# Fitting an antibody to a charged phosphatase surface

How can an antibody cover a surface where acids, arginines and aromatic rings lie side by side? Burying a charge costs it its surrounding water, so each needs a suitable partner, while the rings favor nonpolar company. This was the problem posed by a site, made mostly of strands, on a PPM-type phosphatase domain-containing protein from unclassified Cyanobacteriota.

Target sequence: MTLAFIYDLDGDRVRQTEASFAQSVDSAVILETINEMLNGNLTEGIEQALTKIQQRDADRYSFALGDLEGVIERNESDRIYIGIWEEDLH

Starting antibody Fv: VH: EVQLVESGGGLVQPGGSLRLSCAASGFTFSDSRIHWVRQAPGKGLEWVASITIRRGSTSYADSVKGRFTISADTSKNTAYLQMNSLRAEDTAVYYCARGASDGSNFLHRYALLYWGQGTLVTVSS VL: DIQMTQSPSSLSASVGDRVTITCRASQSIVPTFLAWYQQKPGKAPKLLIYSARYLQSGVPSRFSGSRSGTDFTLTISSLQPEDFATYYCQQDSDSLIYTFGQGTKVELK

Predicted structure:
């Protein structure tokens, strides 16, 4: 399944959450997790991007939503990785 | 200590072929993305190609697509750039490069931290 | 593909000057994938700034990076003799296509 955690880069500058899923995990589970990481602000663009990445039609989708930045990508171990950051956590 | 060492540069005529090597040590090669970046004399940096080693997935600049092939041999911890149909504009110093992949500074992996010394390729009649 | 237009192409400055170099993306990009490099003649590039604003270990604090919209800026607050070099921005796209700016040469006035 997955672990999500929060940490600061170089002190108090960035709050970050991460999740990683095996290829076989249902998209509904992944989307629920992403929605929680985005404080309920999941977008249709992110849903479409996850579909393409799971289908191996894309490798990465980067986005910005307010003060959050993020990436969805297929990593080197063939897992679906999601990272979401608060840009100005100072 | 992370090291990247390029080799295989030299003088070649237009239309010729050459294979560059990037020997890697000091990190887990199979978990890496390796890049080739070139620099023509007196010019700027130009990205050429990348490989994600474990997946074998590759990407290429339009200027080399169809002529260059990036590959890797995990048993030798070495990436290769096979260059075919060489042209005068391919004359450059060729660097191999790699991002950091320390677990504590995750954003670090999207920048090119480690570079080799470069190997010169001259395409001239 | 995303183009990175770097300005100026060159500048002359004195030790102690504040130097600002700008890299403009042809479309909106997140700062996560933007980096700055220093290169001296005959040497490989050296990473200065990753994710638009974070200093690589060992880089002096006089270097800083910032973003305003599609404009990314490298600033050297007080130029030192060892800072005369060429500077490049670089971005990593979602299509795994990498693009460098054309470079900015910083020369002694």

All structures and outcomes here were computed, and none was measured. The prefixes H: and L: mark the antibody's heavy and light chains, each numbered sequentially; unprefixed residues belong to the target.

## 1. L:D94G

L:Asp94, in CDR-L3, lay against Arg60, Tyr61 and Ser62, forming a salt bridge to Arg60 and hydrogen bonds to Ser62. Predicted affinity fell sharply with glycine, and no reliable pose emerged. Removing the side chain probably removed a polar anchor.

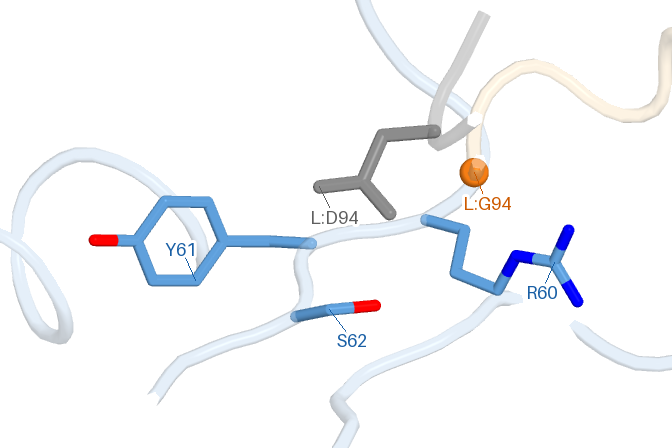
L:D94G beside Arg60, Tyr61 and Ser62, with the old side chain gray, the new one orange and target residues blue. The close-ups each come from a single predicted structure, whose polar contacts are dashed; some don't hold up in repeat predictions, and the text doesn't count them.

## 2. L:L96K

L:Leu96, also in CDR-L3, rested on Asp59. Owing to L:L96K, the modelled complex weakened greatly and its arrangement became uncertain. Lysine might have paired with Asp59, but nearby Arg60 may have repelled it.

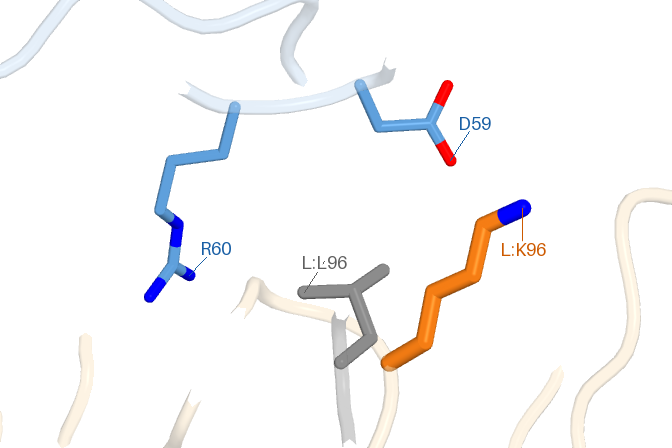
L:L96K near Asp59 and Arg60.

## 3. H:N105T and L:D94T

H:Asn105, in CDR-H3, had no lasting target contact, whereas L:Asp94 held Arg60 through Ser62. The result was far poorer predicted binding, without a dependable pose. Losing the aspartate was the likelier cause, though this mutant could not separate the changes.

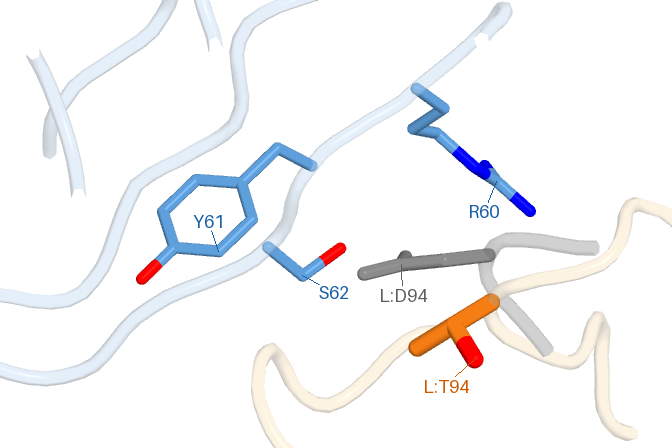
L:D94T beside Arg60, Tyr61 and Ser62.

## 4. L:D94N

Asparagine kept roughly the shape of L:Asp94, the partner of Arg60 and Ser62, without its charge. It yielded a much looser predicted binder that could not be placed confidently. Shape alone seemed insufficient, pointing to a need for the carboxylate.

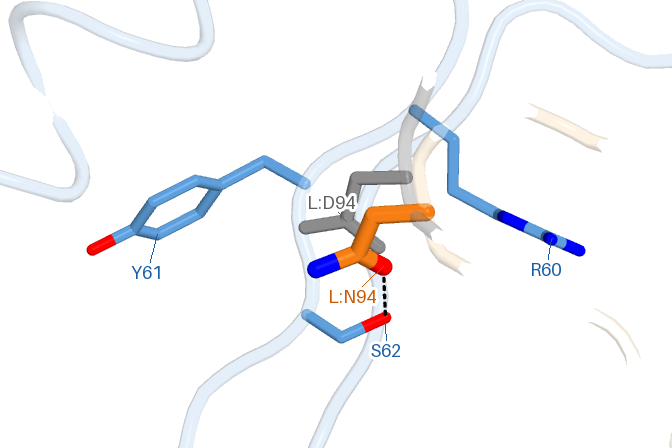
L:D94N beside Arg60, Tyr61 and Ser62.

## 5. H:R109Y

H:Arg109, in CDR-H3, formed a salt bridge with Glu73. The tyrosine mutant was predicted to be by far the weaker binder, with no trustworthy pose. A neutral ring presumably could not replace a positive charge beside this acid.

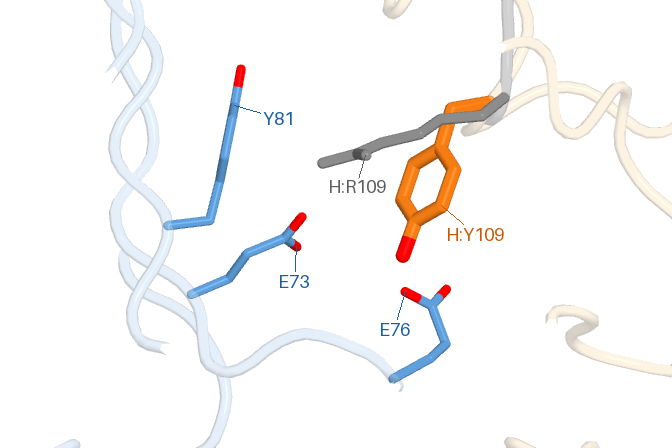
H:R109Y laid onto the earlier design's pose, near Glu73, Glu76 and Tyr81.

## 6. L:T32H and L:R53N

L:Thr32, in CDR-L1, hydrogen-bonded to Glu69 and touched Trp85; L:Arg53, in CDR-L2, had no stable partner. Predicted affinity stayed about level. Both new residues hydrogen-bonded to His90, and L:His32 still touched Trp85. Lost contacts, including the bond to Glu69 and the L:Arg67 bridge to Glu87, may have offset the gains.

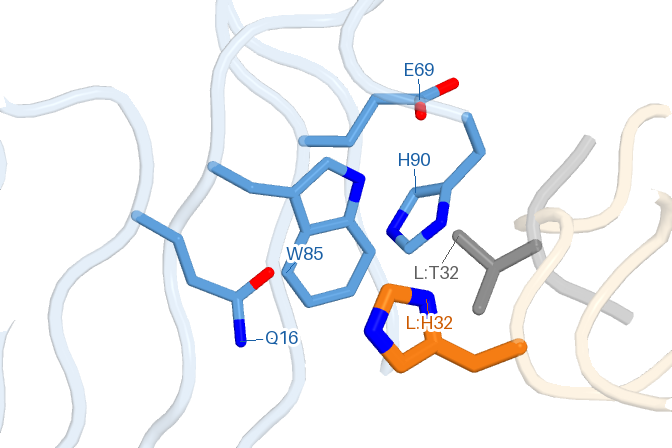
L:T32H among Gln16, Glu69, Trp85 and His90.

## 7. L:R53K

Here the unengaged L:Arg53 was changed alone. With lysine, the modelled complex held about as well as before, and the starting design remained the best. L:Lys53 hydrogen-bonded to the Glu87 backbone and touched Asp88, but these contacts near the target chain's end apparently added little.

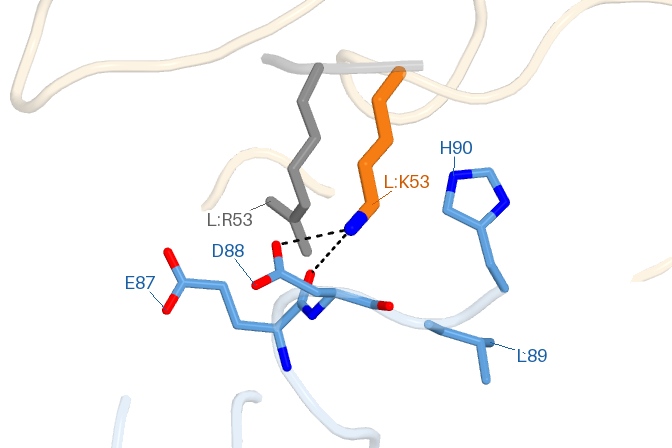
L:R53K near Glu87, Asp88, Leu89 and His90.

## 8. H:R109K

H:Arg109, the salt-bridge partner of Glu73, became lysine. Predicted binding improved, making this the best design so far. H:Lys109 bridged both Glu73 and Glu76, and H:Phe106 gained contact with Gly83. Lysine kept the charge that tyrosine had lacked, and its compact tip may have fitted better between the acids.

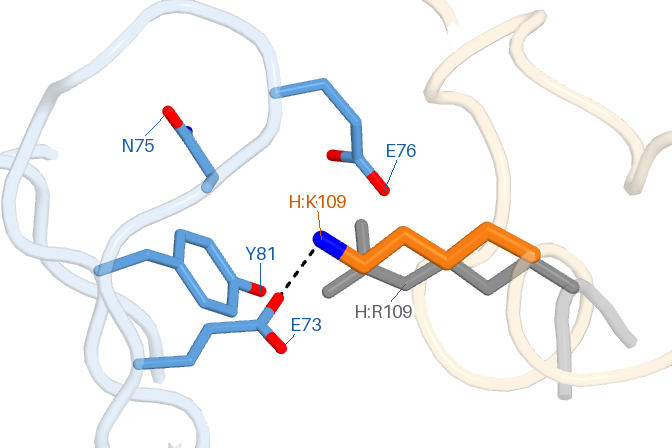
H:R109K among Glu73, Asn75, Glu76 and Tyr81.

## 9. L:V30D

L:Val30, in CDR-L1, packed against Phe63. Applied to the H:R109K design, aspartate yielded a looser predicted binder. It hydrogen-bonded to Ser62, but the Phe63 contact disappeared, as did light-chain packing on Trp85, Val71 and Arg60. New polar contacts apparently did not repay the lost packing.

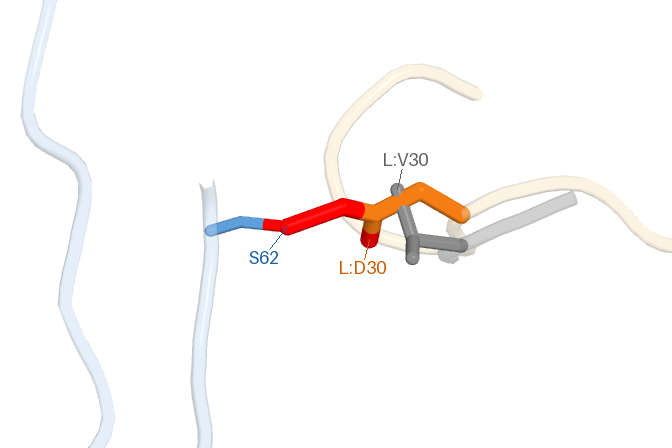
L:V30D near Ser62, with the old binder laid onto the new pose.

## 10. L:T32I

In the best design so far, L:Thr32 packed on Trp85 without its earlier bond to Glu69. The isoleucine mutant was the stronger predicted binder and was carried forward. L:Ile32 also lay against Trp85, where a fully nonpolar side chain probably suited the indole ring better.

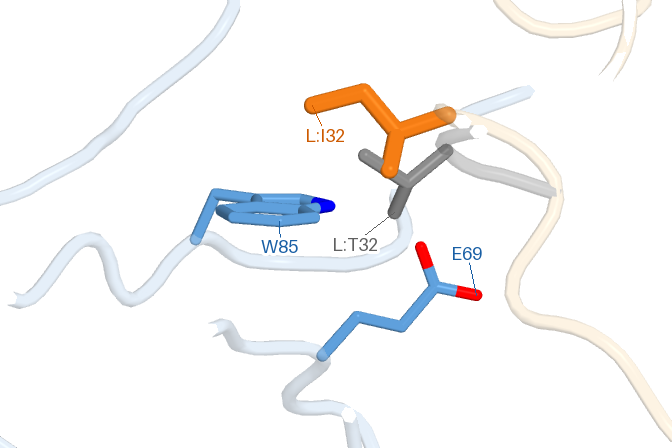
L:T32I near Glu69 and Trp85.

## 11. H:S104K

H:Ser104, in CDR-H3, made no consistent target contact. Predicted affinity was essentially flat with lysine, so the serine stayed. The new side chain found no partner either, which probably explained the indifference.

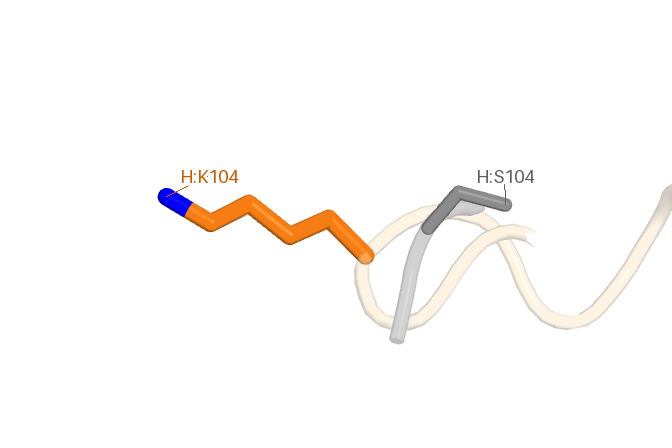
H:S104K, with no target residue close enough to draw.

## 12. H:R55K and L:P31F

H:Arg55, in CDR-H2, bridged to Asp59, hydrogen-bonded to the Arg74 and Asn75 backbone, and packed on Arg74 and Asp78. L:Pro31, in CDR-L1, only grazed Glu69. With both changes, the modelled complex weakened greatly and lost any dependable pose. Lysine may have failed to sustain arginine's network, or phenylalanine may have crowded its surroundings; neither was tested alone.

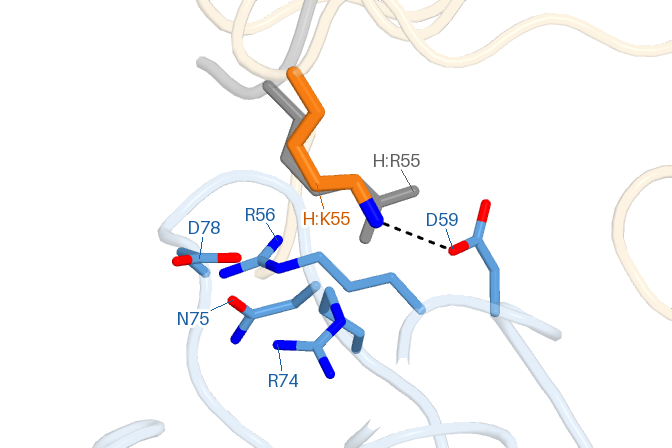
H:R55K among Arg56, Asp59, Arg74, Asn75 and Asp78.

## 13. H:R55D and L:L96W

H:Arg55 linked Asp59 to the Arg74 and Asn75 backbone, while L:Leu96 touched Asp59. The pair gave poorer predicted binding. H:Asp55 bridged to Arg56 and Arg74 but sat near the like-charged Asp78, and L:Trp96 covered Asp59 and Arg60. Losing the arginine's network may have outweighed these new contacts, though the tryptophan could also have contributed.

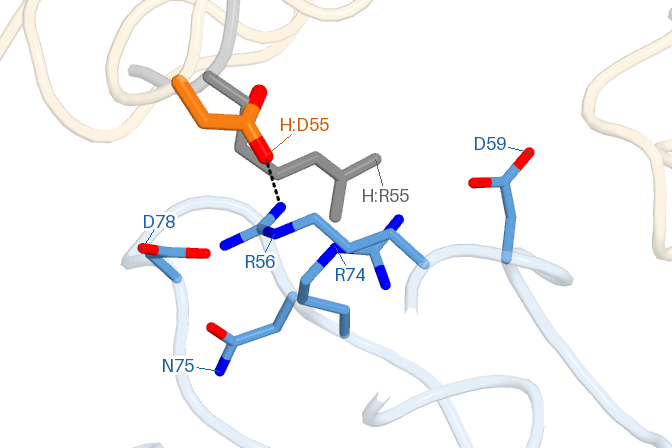
H:R55D among Arg56, Asp59, Arg74, Asn75 and Asp78.

## 14. L:L96I

L:Leu96, resting on Asp59, was exchanged for its isomer. This yielded a looser predicted binder. L:Ile96 kept no steady hold on the target, suggesting that branching closer to the backbone spoiled the fit.

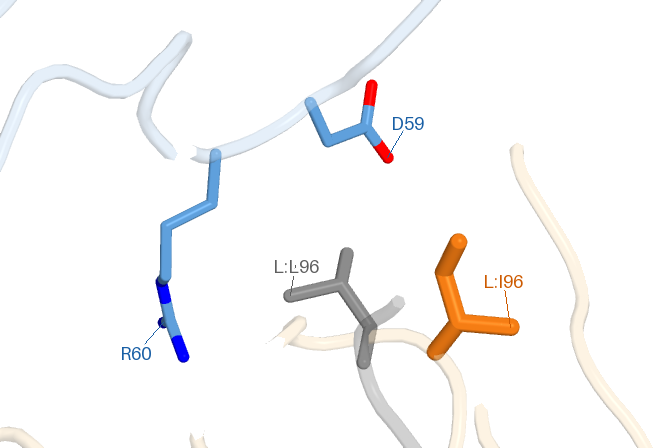
L:L96I near Asp59 and Arg60.

## 15. H:Y110H

H:Tyr110, in CDR-H3, packed on Arg60 and Glu73 and hydrogen-bonded to the latter. The histidine mutant was the weaker binder in the prediction. Its smaller ring only brushed those residues and was probably too short to keep the hydrogen bond.

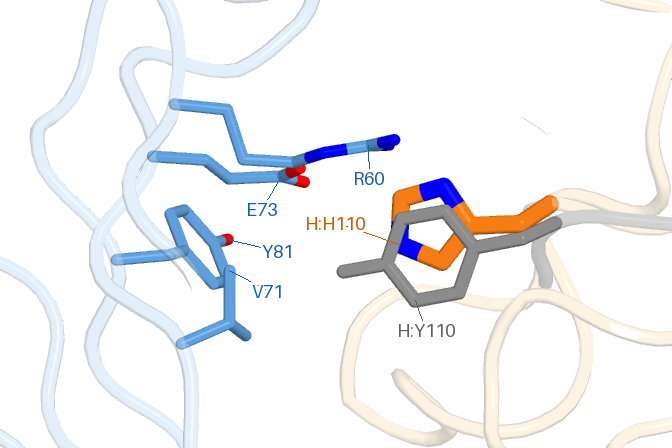
H:Y110H among Arg60, Val71, Glu73 and Tyr81.

## 16. L:D94T

Threonine now replaced L:Asp94 as a single change, in a design where the aspartate packed along Arg60 through Ser62 and hydrogen-bonded to Ser62. Predicted affinity dropped steeply. L:Thr94 scarcely reached Arg60, the Ser62 bonds vanished, and L:Leu96 left Asp59. As with glycine and asparagine, the missing carboxylate seemed decisive.

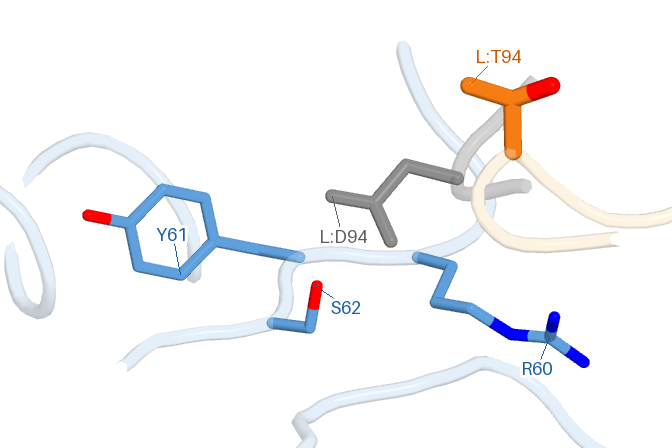
L:D94T beside Arg60, Tyr61 and Ser62.

## 17. H:S104P and L:P31S

H:Ser104 had no regular partner, and L:Pro31 lightly touched Glu69. Owing to these changes, the modelled complex strengthened, and both were kept. L:Ser31 hydrogen-bonded to Glu69 and Trp85, and also bonded to Glu69 through its backbone, probably using the amide hydrogen that proline lacks. H:Pro104 just brushed Tyr7 but may have stiffened CDR-H3, where H:Phe106 and H:Leu107 gained packing. Neither change could be credited alone.

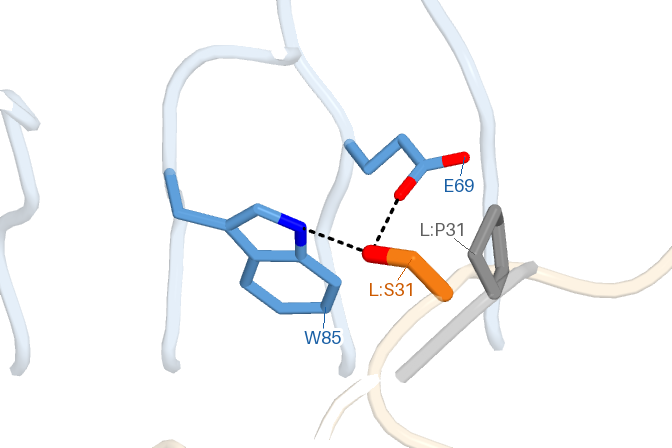
L:P31S beside Glu69 and Trp85.

## The final design

The best design carried H:R109K, L:T32I, H:S104P and L:P31S. It had a confidently modelled interface and was predicted to bind far better than the start.

Final sequence: VH: EVQLVESGGGLVQPGGSLRLSCAASGFTFSDSRIHWVRQAPGKGLEWVASITIRRGSTSYADSVKGRFTISADTSKNTAYLQMNSLRAEDTAVYYCARGASDGPNFLHKYALLYWGQGTLVTVSS VL: DIQMTQSPSSLSASVGDRVTITCRASQSIVSIFLAWYQQKPGKAPKLLIYSARYLQSGVPSRFSGSRSGTDFTLTISSLQPEDFATYYCQQDSDSLIYTFGQGTKVELK

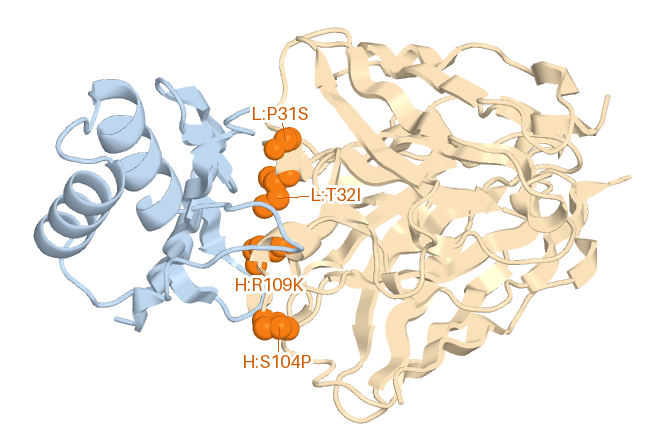
The final complex, with the target pale blue, the binder pale orange and side chains differing from the start as orange spheres.

## What this target wants

The predictions favored aspartate at L:94 against Arg60 through Ser62, and a positive charge at H:109, preferably lysine, for Glu73 and Glu76. They favored tyrosine at H:110 to reach Glu73, and leucine at L:96 against Asp59. Arginine at H:55 also seemed worth keeping, although it was only changed alongside other residues.

Around Trp85, the models favored nonpolar packing from L:Ile32 and L:Val30, joined by the untested H:Phe106 and H:Leu107. Serine at L:31 supplied hydrogen bonds to Glu69 and Trp85, with its benefit seen only together with H:Pro104.

The predictions argued against neutralizing L:94 or H:109, shortening H:110, putting an acid at L:30, or using lysine or isoleucine at L:96. Lysine at L:53 or H:104 made little predicted difference.